# Nanobody edits against a Nitrospina beta-hydroxyacyl-ACP dehydratase

An arginine projects from a helix of the target, a beta-hydroxyacyl-ACP dehydratase from Nitrospina sp., at a site that also includes an aspartate, several hydrophobic side chains and exposed strand backbone. A script edited a nanobody against this site, building each variant from the incumbent, the best design up to that point. All structures and binding effects described here were inferred by computation, and none was observed experimentally.

Target sequence: MKYSTQIDLSHPSLKGHFPGQPIVPGVVILDEMIKAFRKERGHHCKIQKIPSVKFLLPLEPGAQIEFIFDIANNLVRFTGKCGEKNIMLGQLEYSIAP

Starting nanobody: QVQLVETGGGLVQAGGSLRLSCATSGFSSNVFMVGWYRQAPGKERELVASIIRSGLINYADSVKGRFTISRDNAKNTISLEMNSLKPDDTAVYYCNIIEVDYTLKNNWGQGTQVTVSS

The predicted pose of the binder on its target:
Amino acid sequence: MKYSTQIDLSHPSLKGHFPGQPIVPGVVILDEMIKAFRKERGHHCKIQKIPSVKFLLPLEPGAQIEFIFDIANNLVRFTGKCGEKNIMLGQLEYSIAP
Amino acid sequence: QVQLVETGGGLVQAGGSLRLSCATSGFSSNVFMVGWYRQAPGKERELVASIIRSGLINYADSVKGRFTISRDNAKNTISLEMNSLKPDDTAVYYCNIIEVDYTLKNNWGQGTQVTVSS
Repeated sequence: MKYSTQIDLSHPSLKGHFPGQPIVPGVVILDEMIKAFRKERGHHCKIQKIPSVKFLLPLEPGAQIEFIFDIANNLVRFTGKCGEKNIMLGQLEYSIAP
Repeated sequence: QVQLVETGGGLVQAGGSLRLSCATSGFSSNVFMVGWYRQAPGKERELVASIIRSGLINYADSVKGRFTISRDNAKNTISLEMNSLKPDDTAVYYCNIIEVDYTLKNNWGQGTQVTVSS
């Protein structure tokens, strides 16, 4: 079963010693992914484990990211995309609490 | 590399209380999730309680209402207050920090034994 949603990320990024290419921190992208997943599955969705996350490409502030969730039982494969490019891949395990 | 040291385990009677503490070497901005896991003999390690970066707290159903997780950023500690302990709570308890920058990094303590006698 697959779900997708699109999130507009407007976060200040850390300015490096090299001006001109700020990026969205990986933990911020993960925050938005969890928020999107819980919005789709409901507030009783509890994150049990995050076995893996990998960030393939940097994401600039203000970019739109699409999250795609491929759900099998309690295991979710998630993908963050910007256009056709994969930004983030990973897996989480969740449960539904009453 | 973050270092984790658990204390507070031991033997306790059913209905009793324990407080586990995890001293950490610090919380970087890459910390995404902190938590306590436990592993009983012959079982997989399971989540007991966690706090994610947004502040959302999760408890396993079996401990909800009896256990309380907390995090003290000033003291670099993660705590687990365990009340109304049951023999089924017997396990090795592990402190965990998940960091994320380029990839995910799991950090585990050595574990502390909790034994609940009937």

Residues are numbered sequentially along each chain, without an antibody numbering scheme. Every edit was made in the binder.

## Ser29→Arg and Phe32→Ile

Both edits fell in CDR1. Ser29 only grazed the target's Val27, whereas Phe32 lay against target residues Val27, Leu30, Asp31, Ile34 and Ile50. The predicted effect was negative, and the variant could not be placed reliably on the target. Isoleucine is hydrophobic but shorter than phenylalanine and may have covered this patch poorly, although the new arginine could also have been responsible.

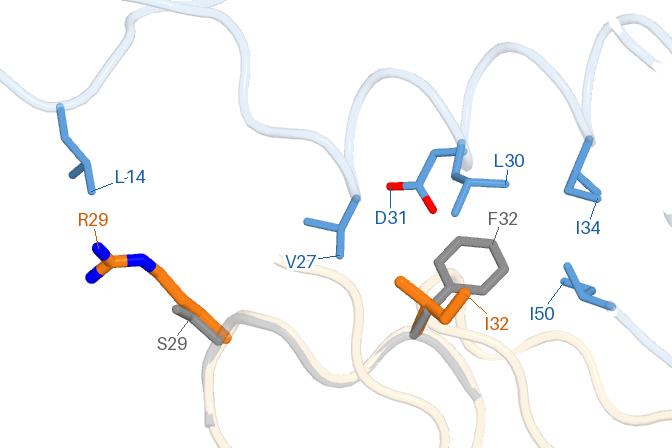
Phe32→Ile and Ser29→Arg, overlaid on the earlier pose near target Val27, Leu30, Ile34 and Ile50, with old side chains gray, new ones orange and target residues blue. Throughout, dashed lines are the polar contacts of just the one model drawn; some don't hold up in repeat predictions, and the text doesn't count them.

## Val100→Asp and Asn106→Leu

In CDR3, Val100 rested on the target's Leu30 and Phe55, and Asn106 made marginal contact with its Ile50. Replacing both was predicted to impair binding. No dependable pose emerged. Burying a carboxylate against nonpolar side chains is costly, which makes Asp100 the likelier cause, but neither edit was tested alone.

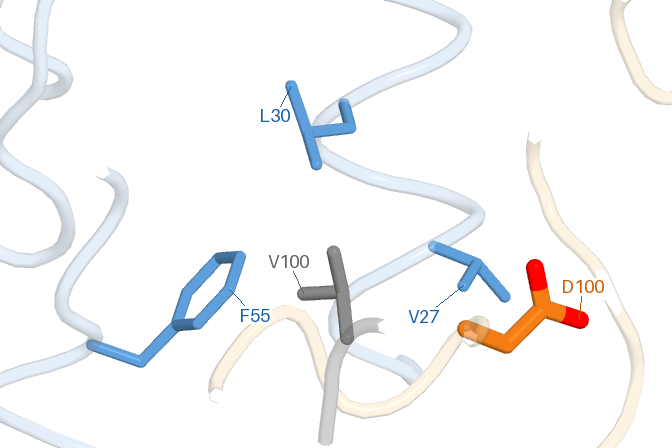
Val100→Asp, overlaid on the earlier pose beside target Val27, Leu30 and Phe55.

## Leu56→Ala

Leu56, in CDR2, packed against the target's helical arginine, Arg38. For alanine at this position, the predicted effect was negative. The binding mode became uncertain, and the starting design remained the incumbent. An arginine offers a long hydrocarbon stem as well as a charge, and a lone methyl group was probably too small to cover it.

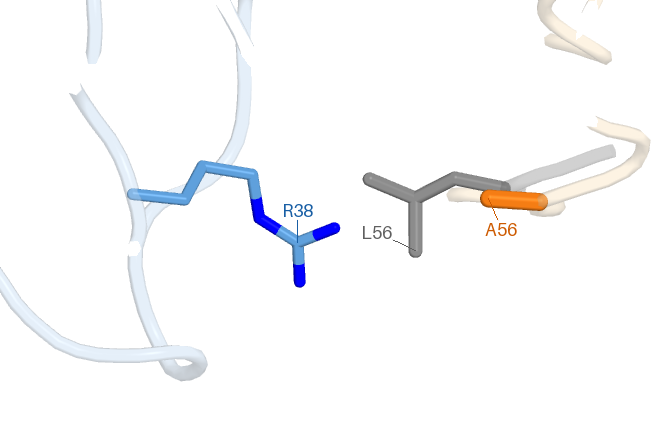
Leu56→Ala beside target Arg38.

## Leu56→Phe and Tyr59→Gln

This variant changed Leu56, which lay on the target's Arg38, along with CDR2 residue Tyr59, which had no consistent target contact. The pair was predicted to improve binding, and both edits were carried forward.

Phe56 kept the packing on Arg38, and Gln59 made a backbone hydrogen bond with the target's Lys46. The binder's Asn58 also gained packing against target Ile47. An aromatic face suits the flat, charged end of arginine, but the benefit could equally have come from a closer fit of CDR2 along the strand.

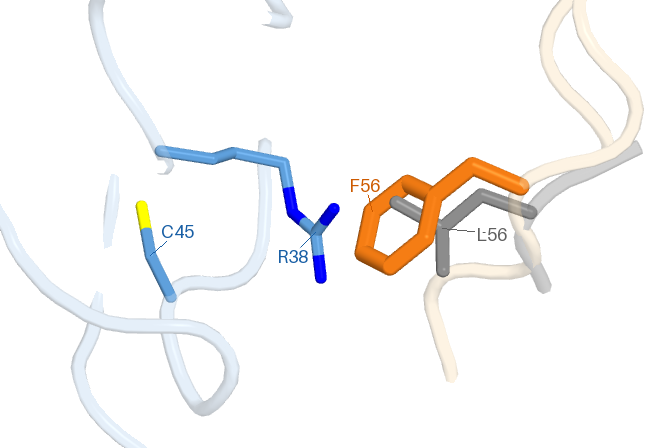
Leu56→Phe near target Arg38 and Cys45.

## Tyr102→Trp

Tyr102, in CDR3, was tied to the target's Phe55 by a hydrogen bond between their backbones. With tryptophan, the predicted effect was positive, and the variant became the incumbent. Trp102 preserved that bond and added packing against target Phe55 and Pro58. The larger indole ring probably reached nonpolar surface that tyrosine had left uncovered, without disturbing the main chain.

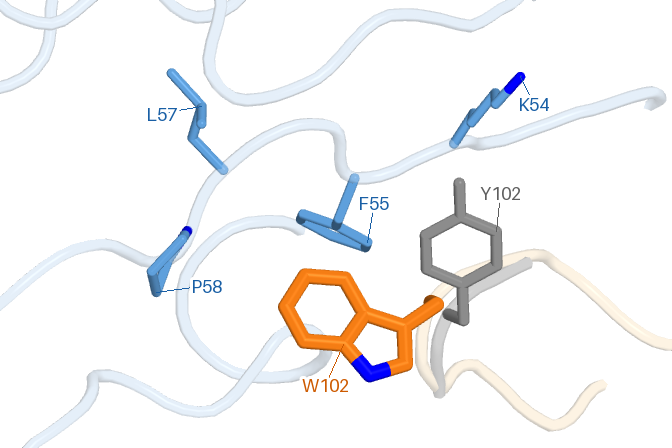
Tyr102→Trp among target Lys54, Phe55, Leu57 and Pro58.

## Arg53→Gln and Phe56→Arg

Arg53, in CDR2, packed on the target's Val27 and Asp31 and formed a salt bridge with the latter. Phe56 covered target Arg38. Together, the edits were predicted to impair binding severely, and the variant had no credible pose. Glutamine could not form the salt bridge, while Arg56 would have brought a positive charge up against Arg38. Either change could have contributed.

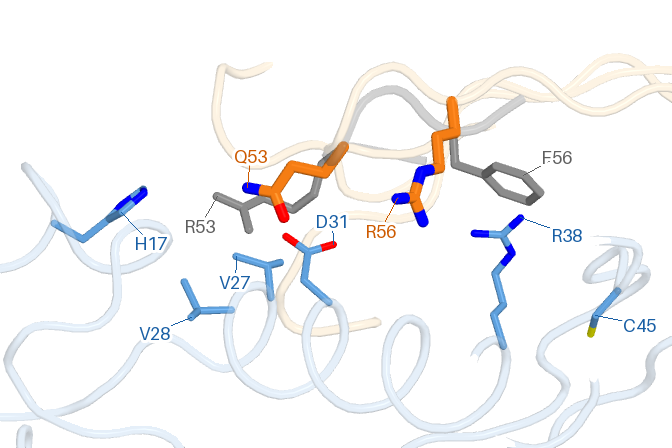
Arg53→Gln and Phe56→Arg, overlaid on the earlier pose near target Val27, Asp31 and Arg38.

## Asn58→Thr

Asn58, in CDR2, leaned on the target's Ile47 and hydrogen-bonded to its backbone. Threonine had a strongly negative predicted effect, leaving the nanobody without a well-defined position. Although also polar, threonine branches close to the main chain and has less reach. It may have been unable to meet the target strand with the same geometry.

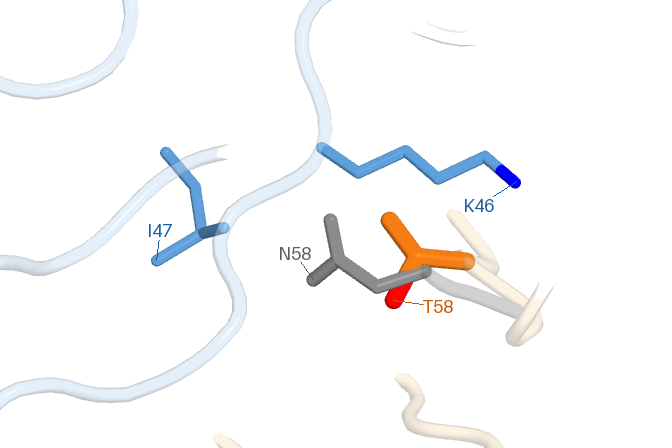
Asn58→Thr, overlaid on the earlier pose beside target Lys46 and Ile47.

## Val31→Pro and Val100→Gly

Val31, in CDR1, just brushed the target's Val27, while Val100 sat on target Leu30 and Phe55. This combination was predicted to impair binding greatly. No trustworthy complex was obtained. Glycine removed a hydrophobic side chain and may have loosened CDR3, and proline may have distorted CDR1 just before Phe32. The two effects could not be separated.

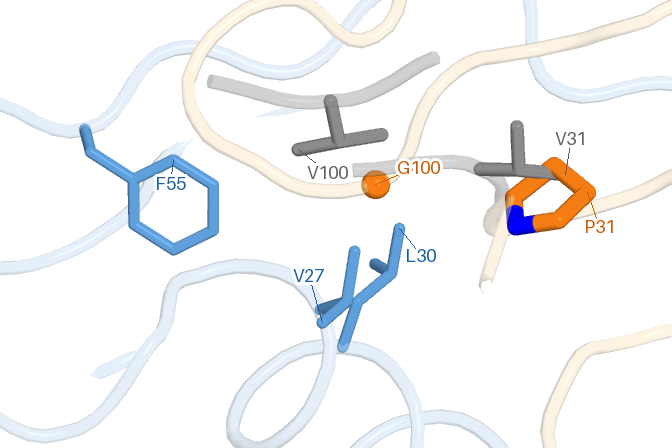
Val100→Gly and Val31→Pro, overlaid on the earlier pose near target Val27, Leu30 and Phe55.

## Asn58→Asp

Asn58 still packed on the target's Ile47 and bonded to its backbone when it was exchanged for aspartate. The predicted effect was positive, and Asp58 joined the incumbent.

The new residue kept the backbone hydrogen bond, packed on target Lys46 in place of Ile47, and formed a salt bridge with target Arg38. Aspartate has nearly the shape of asparagine, so it apparently retained the fit that threonine lacked while adding a charge suited to these basic neighbors.

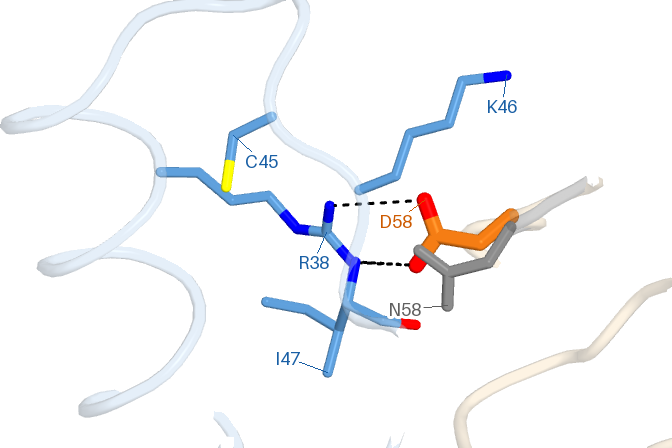
Asn58→Asp among target Arg38, Cys45, Lys46 and Ile47.

## Phe32→Met and Phe56→Gln

Two aromatic residues were replaced: Phe32, on the target patch running from Val27 to Ile34 and Ile50, and Phe56, on target Arg38. Predicted binding was essentially unchanged, and the incumbent stayed.

Met32 touched target Val27, Leu30 and Asp31 but no longer Ile34 or Ile50. Gln56 both packed against Arg38 and hydrogen-bonded to it. The new bond may have offset the lost packing, or each edit may have been nearly neutral. In either case, a ring was not indispensable at these positions.

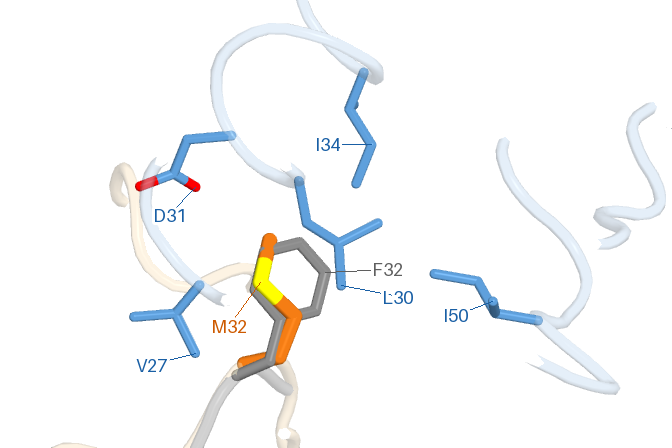
Phe32→Met near target Val27, Leu30, Asp31, Ile34 and Ile50.

## Phe32→Gln and Ile52→Leu

Phe32 covered the largely hydrophobic patch around the target's Leu30 and Ile34, and CDR2 residue Ile52 lightly touched target Ile34 and Arg38. Here the predicted effect was strongly negative. The model did not settle on a convincing pose. Glutamine resembles methionine in length, but its amide would have found few partners on this patch. Leu52 may also have altered the shape of CDR2.

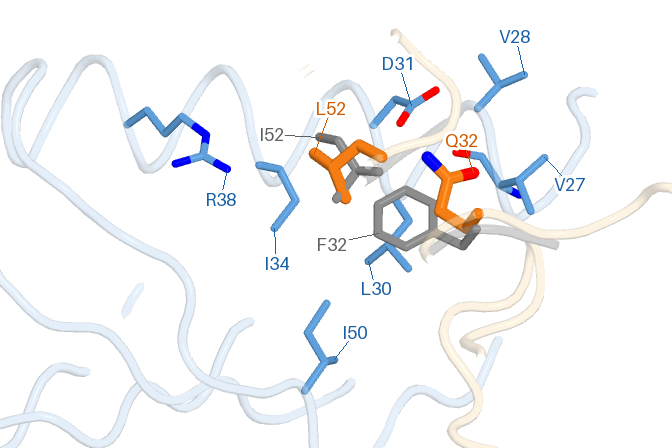
Phe32→Gln and Ile52→Leu, overlaid on the earlier pose near target Leu30, Ile34, Arg38 and Ile50.

## Phe32→Arg

This time Phe32, with its contacts to target Val27, Leu30, Asp31, Ile34 and Ile50, was changed alone. Arginine was predicted to impair binding sharply, and no reliable docking resulted. The nearby Asp31 might have seemed a natural partner, but the rest of the patch is nonpolar. Burying a charge there probably cost more than a salt bridge could repay.

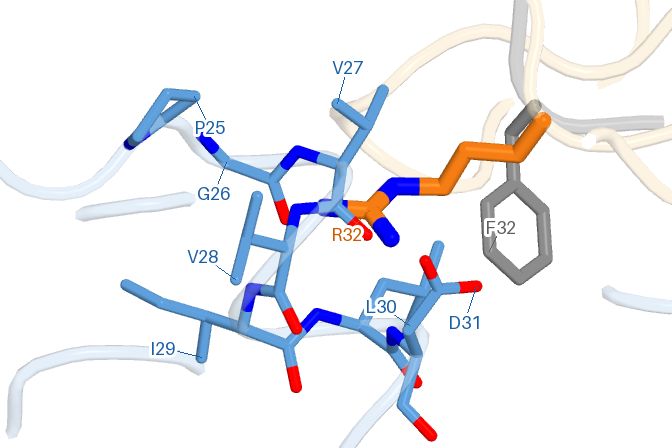
Phe32→Arg, overlaid on the earlier pose near target Val27, Leu30 and Asp31.

## Asn30→Leu

Asn30, in CDR1, had only a glancing contact with the target's Val27. Leucine made no appreciable difference to predicted binding and was not retained. It packed on target Phe18 and Val27, while the binder's Leu104 lost its contact with target Ser52. A gain at one edge may have been balanced by a loss elsewhere.

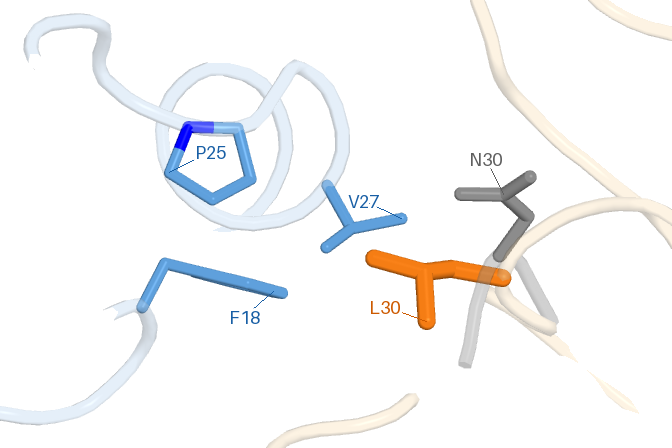
Asn30→Leu near target Phe18, Pro25 and Val27.

## Ser29→Gly

Ser29 sat at the fringe of the interface, scarcely reaching the target's Val27. The predicted effect of glycine was neutral, so the incumbent stood. Gly29 had no persistent target contact, and the binder's Val100 picked up packing on Val27. The serine side chain seems to have contributed little.

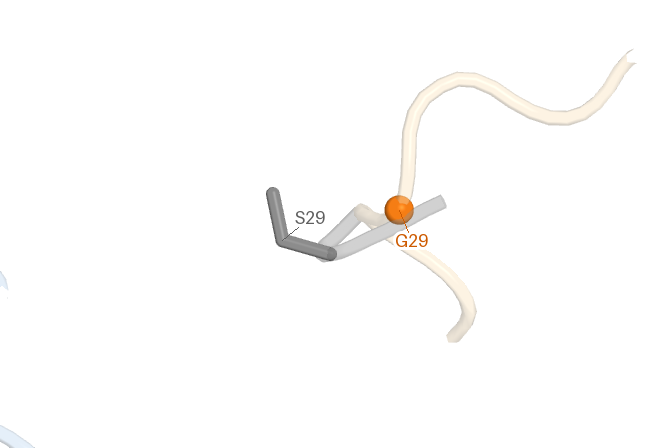
Ser29→Gly, with no target residue close enough to be drawn.

## Arg53→Tyr

Arg53 lay on the target's Val27 and Asp31 and was salt-bridged to that aspartate. Tyrosine was predicted to improve binding, and this variant took over as the incumbent.

Tyr53 packed on target Ser13 and Val28 as well as Val27 and Asp31. The salt bridge was gone, but the binder's Ser54 now hydrogen-bonded to Asp31. The ring probably covered the helix surface better, while serine supplied the carboxylate with a polar partner. An exposed salt bridge competes with water and can be worth less than such a combination.

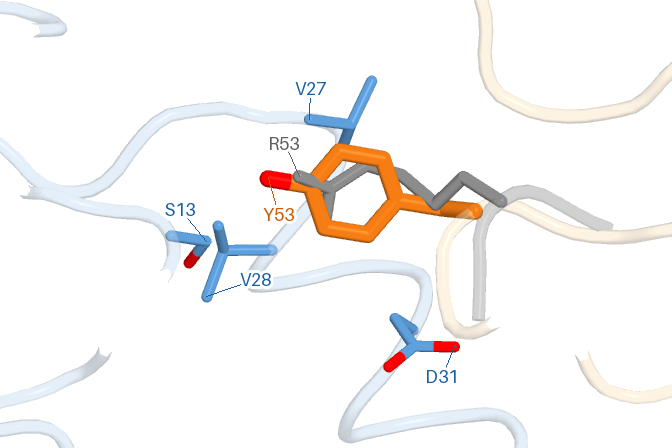
Arg53→Tyr among target Ser13, Val27, Val28 and Asp31.

## Ile52→Tyr and Tyr53→Arg

Ile52 skimmed the target's Asp31, Ile34 and Arg38, and Tyr53 spread over target Ser13, Val27, Val28 and Asp31. With tyrosine at 52 and arginine back at 53, predicted binding stayed about level. Neither edit was kept.

Arg53 restored the salt bridge to Asp31, and Tyr52 only grazed target Arg38 and Ile47. The binder lost the Ser54 hydrogen bond and the contact between Phe32 and target Ile50. Since tyrosine had outperformed arginine at 53, Tyr52 may have compensated, but the contacts did not show how.

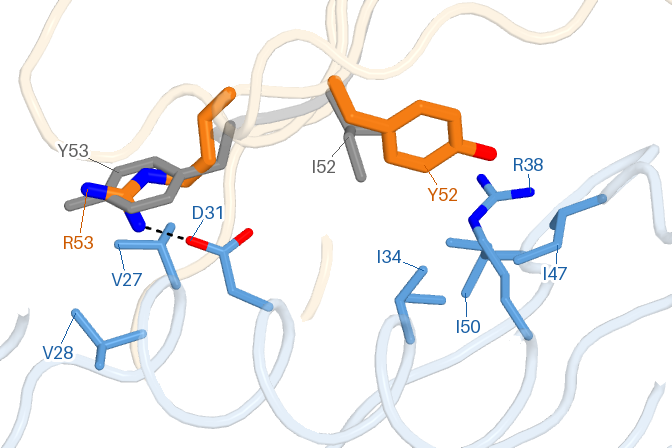
Tyr53→Arg and Ile52→Tyr near target Val27, Asp31, Arg38 and Ile47.

## Ile52→Tyr and Ser54→Tyr

Ile52 made light contact with the target helix, and Ser54, also in CDR2, hydrogen-bonded to target Asp31. Putting tyrosine at both positions had a large negative predicted effect.

Tyr52 now packed on target Lys49 and Ile50 and bonded to the backbone of Ile50. Tyr54 packed on target Ile47 and Ile50 and bonded to the backbone of Gln48. Meanwhile, the binder's Phe32 lost target Ile34, and Asp58 lost both its packing on Lys46 and its bond to Ile47. The added bulk apparently forced a different pose, whose new contacts did not make up for the old ones. Tyr52 had been tolerated beside Arg53, which points to Tyr54 or to crowding among three consecutive tyrosines.

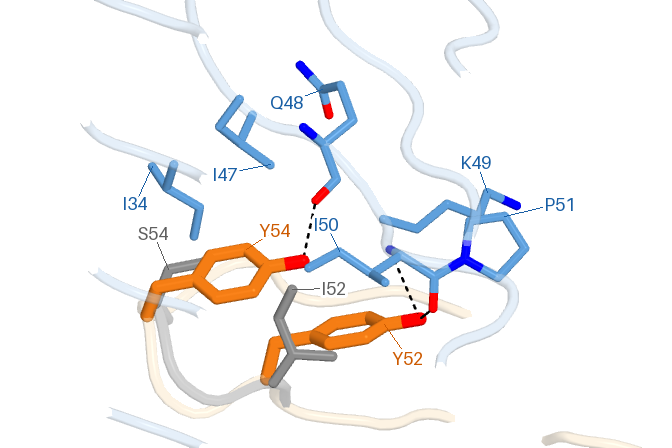
Ser54→Tyr and Ile52→Tyr near target Ile47, Gln48, Lys49 and Ile50, with the old binder overlaid on the new pose.

## Ser54→Tyr and Asp58→Ile

Ser54 bonded to the target's Asp31, while Asp58 paired with target Arg38, packed on Lys46 and bonded to the backbone of Ile47. The double edit was predicted to impair binding heavily, and the pose could no longer be determined with confidence. Isoleucine could supply neither polar interaction of Asp58, and it branches early, as threonine does. Tyr54 had already appeared in a poor variant, so the loss could not be assigned to position 58 alone.

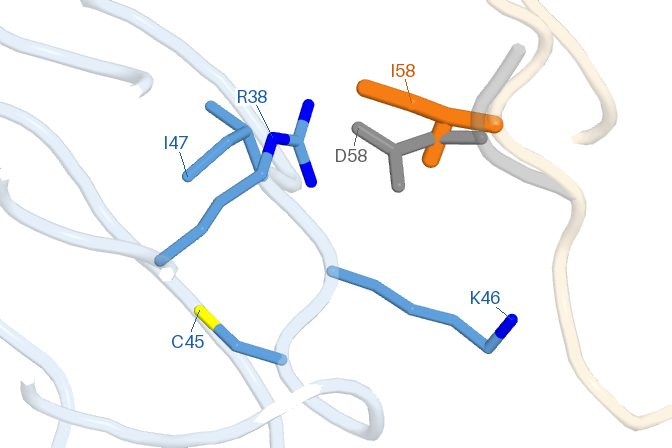
Asp58→Ile, overlaid on the earlier pose near target Arg38, Lys46 and Ile47.

## The final design

The best design was the Arg53→Tyr variant, which also carried Leu56→Phe, Asn58→Asp, Tyr59→Gln and Tyr102→Trp. Its predicted binding was far better than that of the starting nanobody, and its interface was modelled with confidence.

Final nanobody: QVQLVETGGGLVQAGGSLRLSCATSGFSSNVFMVGWYRQAPGKERELVASIIYSGFIDQADSVKGRFTISRDNAKNTISLEMNSLKPDDTAVYYCNIIEVDWTLKNNWGQGTQVTVSS

Unedited framework residues also took part. Tyr37 bonded to the backbone of target Gln48, Leu47 packed on that same residue, and Asp61 formed a salt bridge with target Lys46 and touched Ala97. In CDR3, Leu104 packed on target Ile50, Ser52 and Val53 and shared a backbone hydrogen bond with Val53.

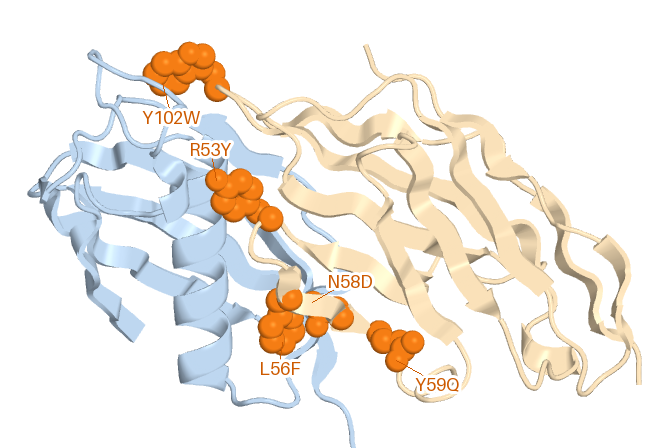
The whole final complex, with the target pale blue, the binder pale orange and side chains that differ from the start shown as orange spheres.

## What this target wants from a binder

On the helix, the predictions favored a large nonpolar side chain at binder position 32: phenylalanine, with methionine tolerated in one pairing. They also favored tyrosine at 53, over the target's Val27 and Val28, next to a small hydrogen-bond donor at 54 for its Asp31.

Around the target's Arg38 and Lys46, the preferred arrangement was aspartate at binder position 58 and a side chain at 56 long enough to cover the arginine, such as phenylalanine or possibly glutamine. Gln59 arrived together with Phe56, so its own value remained uncertain. Along the target's Val53 and Phe55, the best models kept the CDR3 backbone bonds from positions 102 and 104, with tryptophan at 102 and hydrophobic residues at 100 and 104.

The predictions argued against arginine at 32, alanine at 56 and threonine at 58. Paired edits also cast doubt on isoleucine or glutamine at 32, tyrosine at 54, arginine at 56, isoleucine at 58, and aspartate or glycine at 100. Glycine at 29 and leucine at 30, on the rim of the interface, offered no predicted advantage.